Interviewer: The target is tRNA lysidine(34) synthetase TilS from Vibrio, possibly a single domain of it: RAIQTDTALLLPEQLGELTLSTNSEQATIAMPPHPELLRVTFNPEGLSAHPTTRNHSRKLKKLFQEYNVPSWLRRQIPILMYQDQVVAVGDLFVDQAFSGQDCELIWRKSL

The starting nanobody, numbered sequentially along its chain, is: DVQLQESGGGSVQAGGSLTLSCTASGLTSHNYLNGWYRQAPGKERELIATILRLGIPFYKDSVQGRFIITRDNTGDNTKSTVTLQMNRLKPEDTAVYYCNTLNVLSLENTWGQGTRVTVSS

Here is the predicted structure of the unmutated complex.
């Protein structure tokens, strides 16, 4: 699903909203060259990422175990993608390749 | 160092309610996930409710709609209280319940000592 900056994306299943905010003092993400290619997925299958706080890349299945995310929760966590690369996973981490100060991924629960 | 103190367990008849509380101290930031786990006799410990770093709660299907996890970070950055409101309790909810914190920067877990909940039919 496509995501635009500073516009709330309503998530399915009452998972709330995602906003890619460019006006945050808590920015953690570098904007990629073609932001129109940013997508949100809930399918972690076959993906890998390198969290900024870790020293190497790992499969998301392993990362979810390290972040106390059991199998029944994994499909409810939104994953920000740039083409085939993970940018950020919910409110858990940002990938090192996309670390920066351009924007913040904000995940809010619906009212 | 993070320290957890649990309270609120006990015995109740099916259909009743209990509230578990977990007070964390020694926190250093806002970079913690919180969870309630339970371990029934003969079973592995399982996560049943979690509250993510930004306050978003999630529940295992077996407790969805009956249990409510909340977190209160009032006061200062060094303490929080996480509660689990358990409603419409069933005998299969009988277990030892554990609270957990995870520091998302270090990936270090801290566990409570456990509190027993018994639900009689």
């Amino acid at each position: 699903r496509a995501i635009q900056t500073d516009t709330a994306l309503l998530l399915p299943e009452q998972l709330g909203e995602l906003t890619l905010s460019t006006n945050s003092e808590q920015a953690t993400i570098a904007m990629p060259p073609h932001p129109e290619l940013l997508r949100v997925t809930f399918n972690p299958e076959g993906l890998s990422a390198h969290p900024t706080t870790r020293n190497h890349s790992r499969k998301l299945k392993k990362l979810f175990q390290e972040y106390n995310v059991p199998s029944w929760l994994r499909r409810q966590i939104p994953i920000l993608m740039y083409q085939d690369q993970v940018v950020a996973v919910g409110d858990l981490f940002v990938d090192q390749a996309f670390s920066g100060q351009d924007c913040e991924l904000i995940w809010r629960k619906s009212l | 160092d993070v320290q957890l103190q649990e309270s609120g367990g006990g015995s109740v008849q099916a259909g009743g309610s209990l509230t578990l509380s977990c007070t964390a101290s020694g926190l250093t930031s806002h970079n913690y996930l919180n969870g309630w786990y339970r371990q029934a006799p003969g079973k592995e410990r399982e996560l049943i409710a979690t509250i993510l770093r930004l306050g978003i709660p999630f529940y295992k299907d077996s407790v969805q709609g009956r249990f409510i996890i909340t977190r209160d970070n009032t006061g200062d950055n060094t303490k929080s209280t996480v509660t689990l409101q358990m409603n419409r309790l069933k005998p299969e909810d009988t277990a030892v319940y554990y609270c957990n914190t995870l520091n998302v920067l270090s990936l270090e877990n801290t566990w409570g000592q456990g509190t027993r909940v018994t639900v009689s039919s």

Designer: Every structure and outcome here is a model's prediction, plausible but unverified by measurement.

Interviewer: The first mutation is Leu54Arg, in the binder's CDR2. The leucine rests against the target's Asp91 and hydrogen-bonds to it through the backbone. Is this variant worse at binding than the starting design?

Designer: No, it is predicted to be better, and becomes the incumbent. The arginine trades the Asp91 contacts for a salt bridge with the target's Glu104 and packing on Ile106, while the binder's Leu107 loses touch with the target's Glu66. A long, positive side chain reaching an acidic partner probably explains the gain.

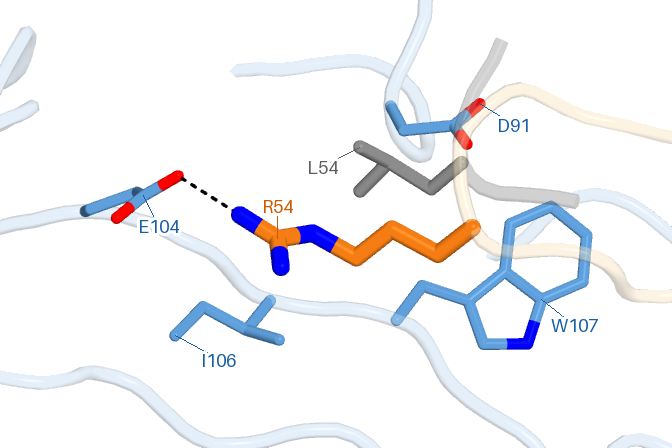
Leu54Arg, with the old side chain gray, the new one orange, and the target's Asp91, Glu104, Ile106 and Trp107 blue. Only one of the repeated predictions is pictured each time, with dashes for its possible hydrogen bonds; the discussion ignores those that don't recur across predictions.

Interviewer: Also in CDR2, Leu52 packs against the target's Trp107. Would Leu52Asp be preferred over the incumbent?

Designer: No, the incumbent is predicted to bind far better. The variant has no reliable docked arrangement. Aspartate probably puts a charge against a greasy ring, near the target's similarly negative Asp91.

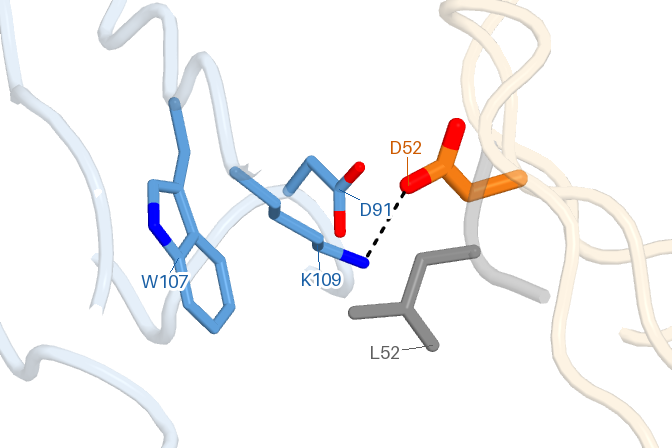
Leu52Asp with the target's Asp91, Trp107 and Lys109.

Interviewer: Leu52Val changes the same leucine beside the target's Trp107. Is that a gain or a loss?

Designer: Seemingly a large loss, again without a trustworthy model of the complex. Being hydrophobic is evidently not enough. Valine is shorter and branches near the backbone, so it may fall short of the tryptophan.

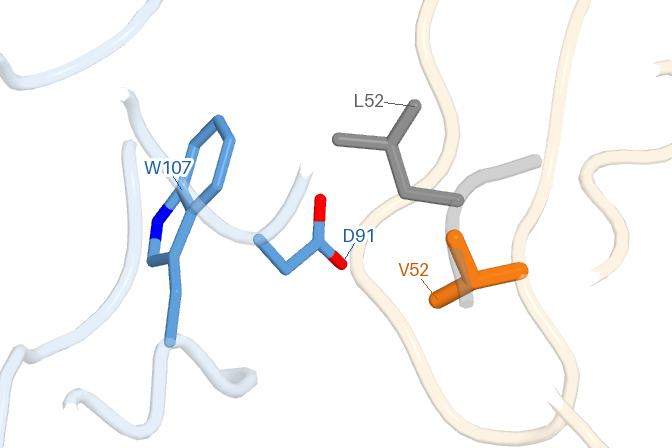
Leu52Val laid onto the incumbent's pose, with the target's Asp91 and Trp107.

Interviewer: Phe58, in CDR2, lies against the target's Leu15, Leu73, Gln76 and Trp107. Give me a call on Phe58Gln: keep, cut or indifferent?

Designer: Cut; predicted binding worsens. Glutamine retains only Leu73. Elsewhere, the binder's Leu33 comes off the target's Leu92, and its Leu107 regains Glu66. A slim, polar side chain probably cannot cover this mostly hydrophobic patch as the ring does.

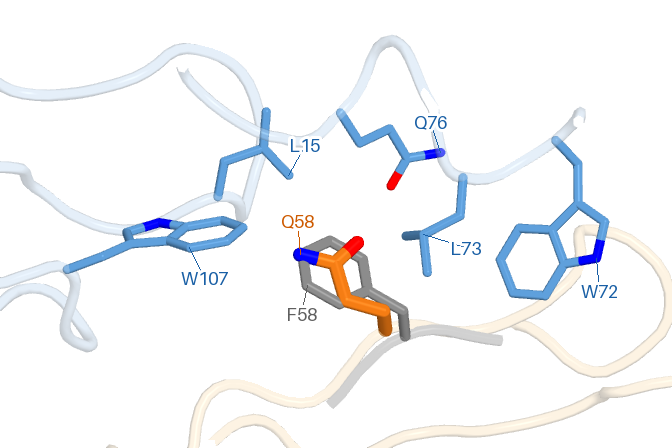
Phe58Gln with the target's Leu15, Trp72, Leu73, Gln76 and Trp107.

Interviewer: In CDR3, Asn109 hydrogen-bonds to the target's Asn68. Is Asn109Leu worse at binding than the incumbent?

Designer: Yes, far worse in the prediction. Leucine only grazes Asn68, and its side chain cannot hydrogen-bond. The binder's Asn100 and Leu102 lose their hold on Asn68 too, although its Leu107 picks up Glu66. That suggests the asparagine supports a whole cluster of contacts.

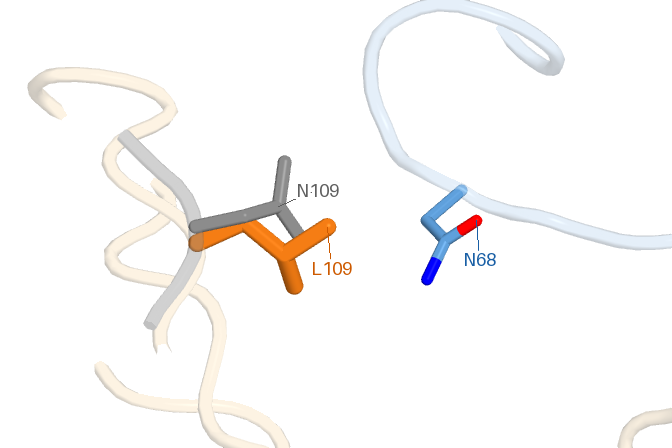
Asn109Leu with the target's Asn68.

Interviewer: Would Asn109His, replacing that same partner of the target's Asn68, be preferred over the incumbent?

Designer: No, the incumbent is expected to bind far better, and the variant's placement is uncertain. Histidine can form hydrogen bonds, but its bulkier ring presents them at different distances and angles. The site seems to need asparagine's particular geometry.

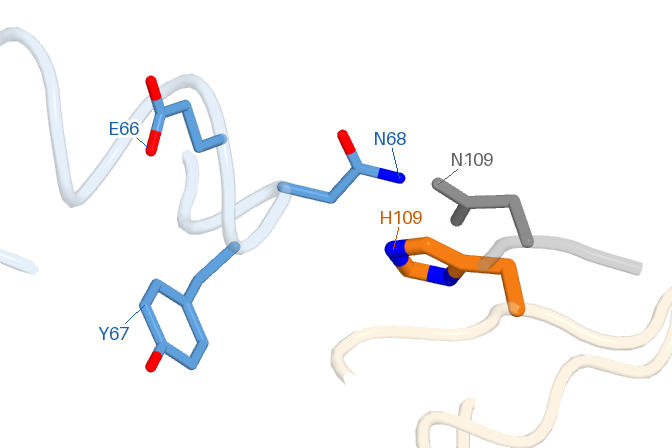
Asn109His with the target's Glu66, Tyr67 and Asn68.

Interviewer: Back in CDR2, Pro57 just brushes the target's Lys109. Is Pro57Ile a gain or a loss?

Designer: Seemingly a gain, so it joins Leu54Arg in the incumbent. Isoleucine also just brushes Lys109, so its own contacts don't explain the result. The neighboring Phe58 now reaches the target's Trp72, and removing proline's backbone constraint may let the loop settle differently.

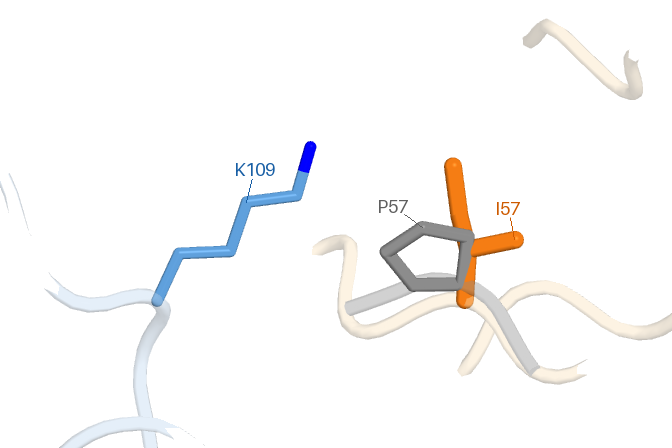
Pro57Ile with the target's Lys109.

Interviewer: The binder's Leu107, in CDR3, sits against the target's Arg54 and Tyr67. Keep, cut or indifferent on Leu107Ala?

Designer: Cut; modelled binding weakens. Alanine still meets Tyr67 but no longer reaches the target's Arg54. A lone methyl group probably buries too little surface to replace leucine.

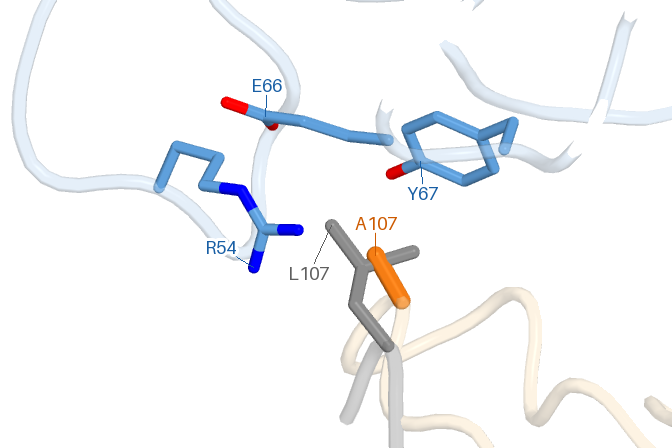
Leu107Ala with the target's Arg54, Glu66 and Tyr67.

Interviewer: Leu102, also in CDR3, packs against the target's Tyr67 and Asn68. Is Leu102Ile worse than the incumbent?

Designer: Yes, it is predicted to be far worse, though isoleucine touches both residues. CDR2 shifts, gaining contacts with the target's Asp91 and Lys109 and losing others with Ile106, Arg108 and Trp72. The local contacts don't account for such a drop, but branching nearer the backbone may alter how the binder sits.

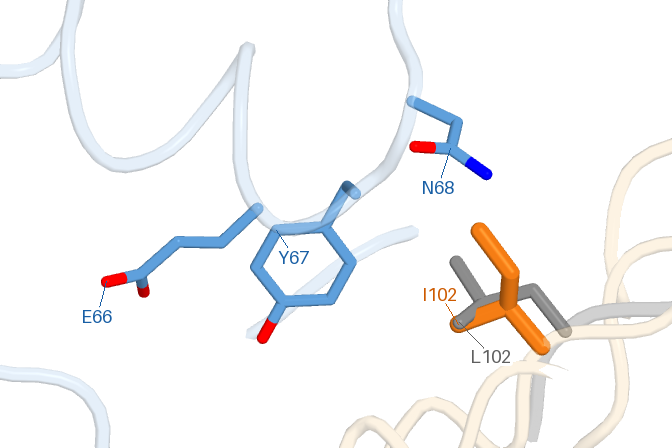
Leu102Ile with the target's Glu66, Tyr67 and Asn68.

Interviewer: Gly55, in CDR2, makes only glancing contact with the target's Lys109. Would Gly55Leu be preferred over the incumbent?

Designer: No, the prediction strongly favors the incumbent and finds no convincing fit for the variant. Glycine allows backbone angles that strain other residues, so the loop may need it to turn. There may also be no room for a side chain.

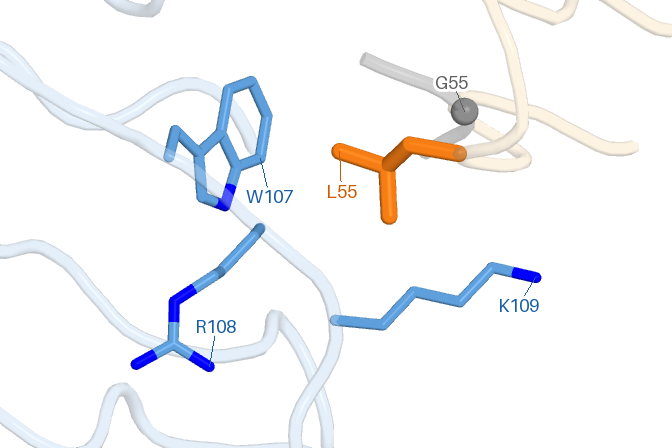
Gly55Leu laid onto the incumbent's pose, with the target's Trp107, Arg108 and Lys109.

Interviewer: Next door, Ile56 lies along the target's Trp107, Arg108 and Lys109. Is Ile56Arg a gain or a loss?

Designer: Seemingly a heavy loss, with no dependable binding mode. Isoleucine can pack on the ring and on the hydrocarbon stems of those two basic residues. Arginine brings extra length and a positive charge that they probably repel.

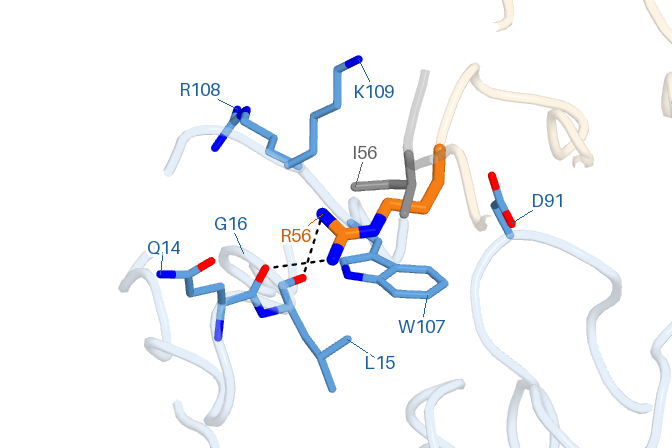
Ile56Arg with target residues including Leu15, Asp91, Trp107, Arg108 and Lys109.

Interviewer: In CDR3, Leu105 scarcely reaches the target's Thr53. What is your call on Leu105Met?

Designer: Indifferent; predicted binding is about flat, so leucine stays. Methionine does pack on Thr53. The binder's Leu52 also meets the target's Asp91 and its Ile57 forms a backbone hydrogen bond to Lys109, while its Arg54 leaves Ile106. These changes may cancel, or this edge of the site may matter little.

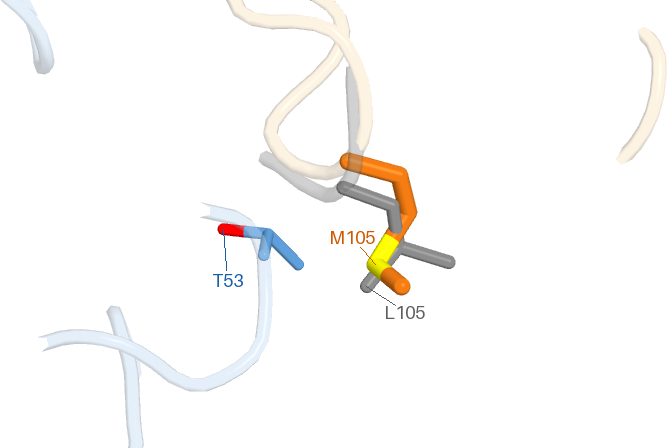
Leu105Met with the target's Thr53.

Interviewer: Leu102Ser returns to the leucine against the target's Tyr67 and Asn68. Is it worse at binding than the incumbent?

Designer: Yes, far worse by prediction, and the complex cannot be modelled with confidence. Small, polar serine probably leaves the tyrosine uncovered. Since isoleucine also fares badly, leucine's shape seems to matter along with its hydrophobicity.

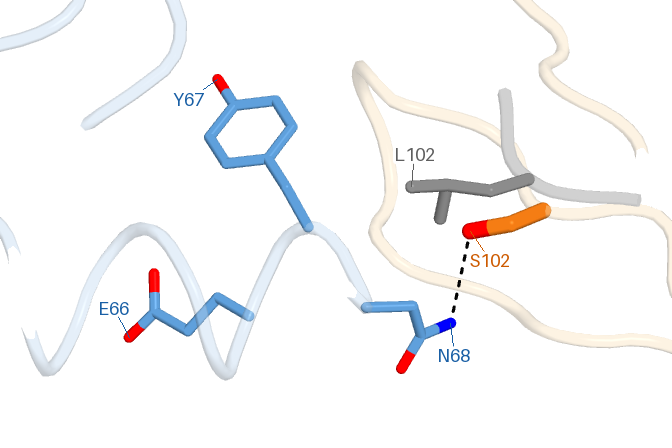
Leu102Ser with the target's Glu66, Tyr67 and Asn68.

Interviewer: Would Ile56Phe, changing the residue that contacts the target's Trp107, Arg108 and Lys109, be preferred over the incumbent?

Designer: No, the incumbent is predicted to bind better. Phenylalanine keeps those partners and adds the target's Leu15, but the binder's Arg54 shifts from Ile106 to Asp91. The ring may be bulky enough to displace the loop, so touching more of the target need not help.

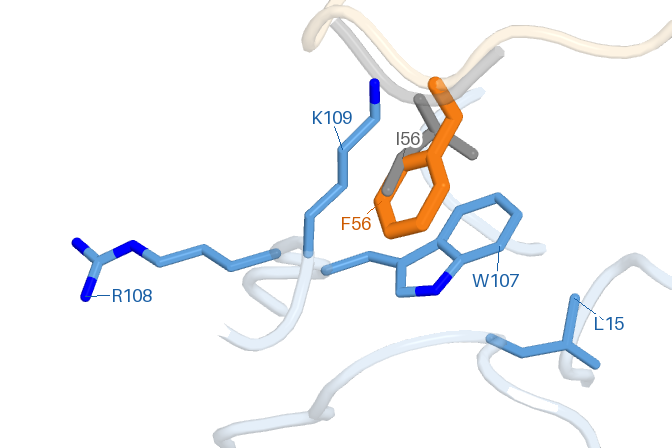
Ile56Phe with the target's Leu15, Trp107, Arg108 and Lys109.

Interviewer: In CDR1, Leu33 now only skims the target's Tyr67 and Leu92. Is Leu33Phe a gain or a loss?

Designer: Seemingly neither; a wash, and it isn't carried forward. The ring packs on Leu92, and the binder's Arg53 gains a hydrogen bond to that residue's backbone. However, the binder's Phe58 loses the target's Trp72, which may offset those additions.

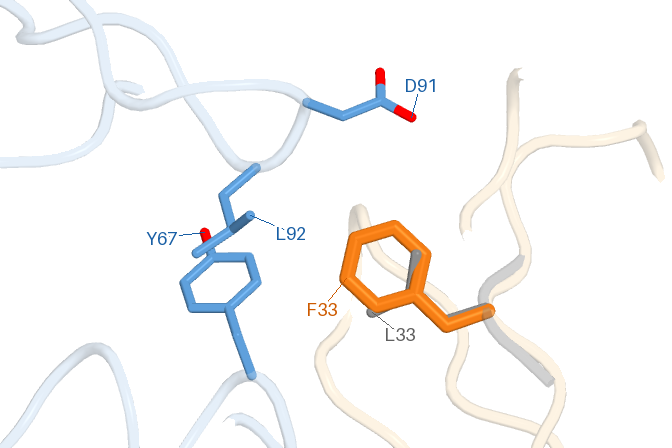
Leu33Phe with the target's Tyr67, Asp91 and Leu92.

Interviewer: Leu107Trp replaces the binder's leucine that rests on the target's Arg54 and Tyr67. Keep, cut or indifferent?

Designer: Cut; predicted binding falls sharply, and no credible docking emerges. Tryptophan is probably too large for the space. With alanine apparently too small, this position seems to suit a medium-sized hydrophobic residue.

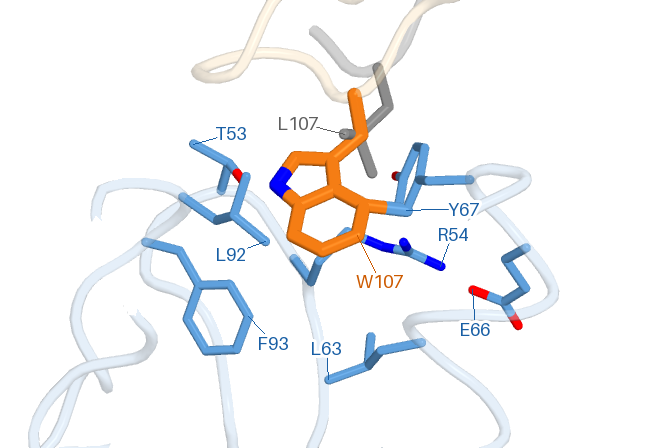
Leu107Trp with target residues including Thr53, Arg54, Glu66, Tyr67 and Leu92.

Interviewer: Leu52Tyr revisits the CDR2 leucine on the target's Trp107. Is this variant worse than the incumbent?

Designer: Yes, it is computed to be far worse, with no well-defined position on the target. That leaves no contacts to explain it. Tyrosine's length or its polar hydroxyl may be hard to accommodate here.

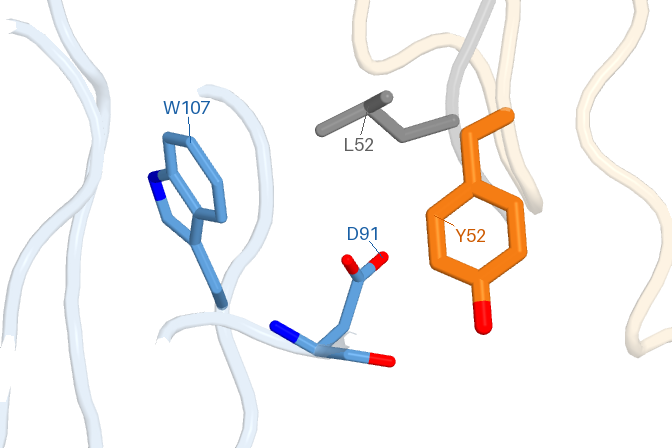
Leu52Tyr laid onto the incumbent's pose, with the target's Asp91 and Trp107.

Interviewer: Would Leu52Phe, at that same contact with the target's Trp107, be preferred over the incumbent?

Designer: Yes, it is predicted to bind better and becomes the incumbent. Phenylalanine keeps Trp107 and also reaches the target's Leu73, Ile77, Asp91 and Leu92, apparently filling a largely hydrophobic pocket that leucine only partly occupies. Tyrosine differs by just a hydroxyl, which suggests the pocket lacks room or a hydrogen-bond partner for that group.

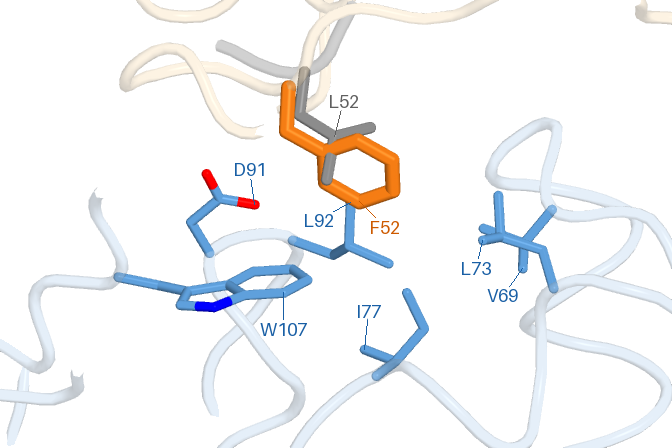
Leu52Phe with the target's Val69, Leu73, Ile77, Asp91, Leu92 and Trp107.

Interviewer: Which design is best overall?

Designer: Leu52Phe/Leu54Arg/Pro57Ile, which has a confidently modelled interface and is predicted to bind far better than the start. Its sequence is: DVQLQESGGGSVQAGGSLTLSCTASGLTSHNYLNGWYRQAPGKERELIATIFRRGIIFYKDSVQGRFIITRDNTGDNTKSTVTLQMNRLKPEDTAVYYCNTLNVLSLENTWGQGTRVTVSS

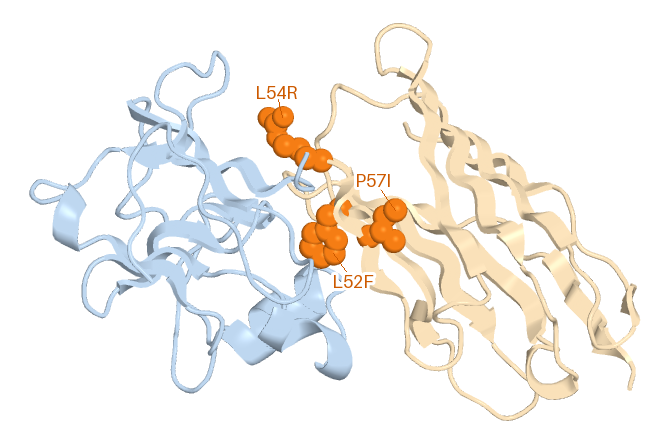
The final complex, with the target pale blue, the binder pale orange and the side chains that differ from the start as orange spheres.

Interviewer: What does this target want from a binder?

Designer: In CDR2, the predictions favor hydrophobic packing around the target's Trp107 and Leu73, with phenylalanine at binder positions 52 and 58 and isoleucine at 56. They also favor glycine at 55, isoleucine over proline at 57, and arginine at 54 to pair with the target's Glu104, despite the like charge of its nearby Arg108. The binder's Arg53 hydrogen-bonds to Asp91, and its framework residues Leu47 and Lys60 rest on Trp72, though none of these is varied.

In CDR3, the predictions favor leucines at 102 and 107 against the target's Tyr67, and asparagine at 109, which joins the binder's Asn100 in hydrogen-bonding to Asn68. Binder positions 33 and 105 look more tolerant. The predictions argue against charged, polar or undersized residues on the hydrophobic patches, a positive charge at 56, and extra bulk at 55, 56 or 107. Even near matches, such as isoleucine at 102 or tyrosine at 52, are expected to cost a great deal.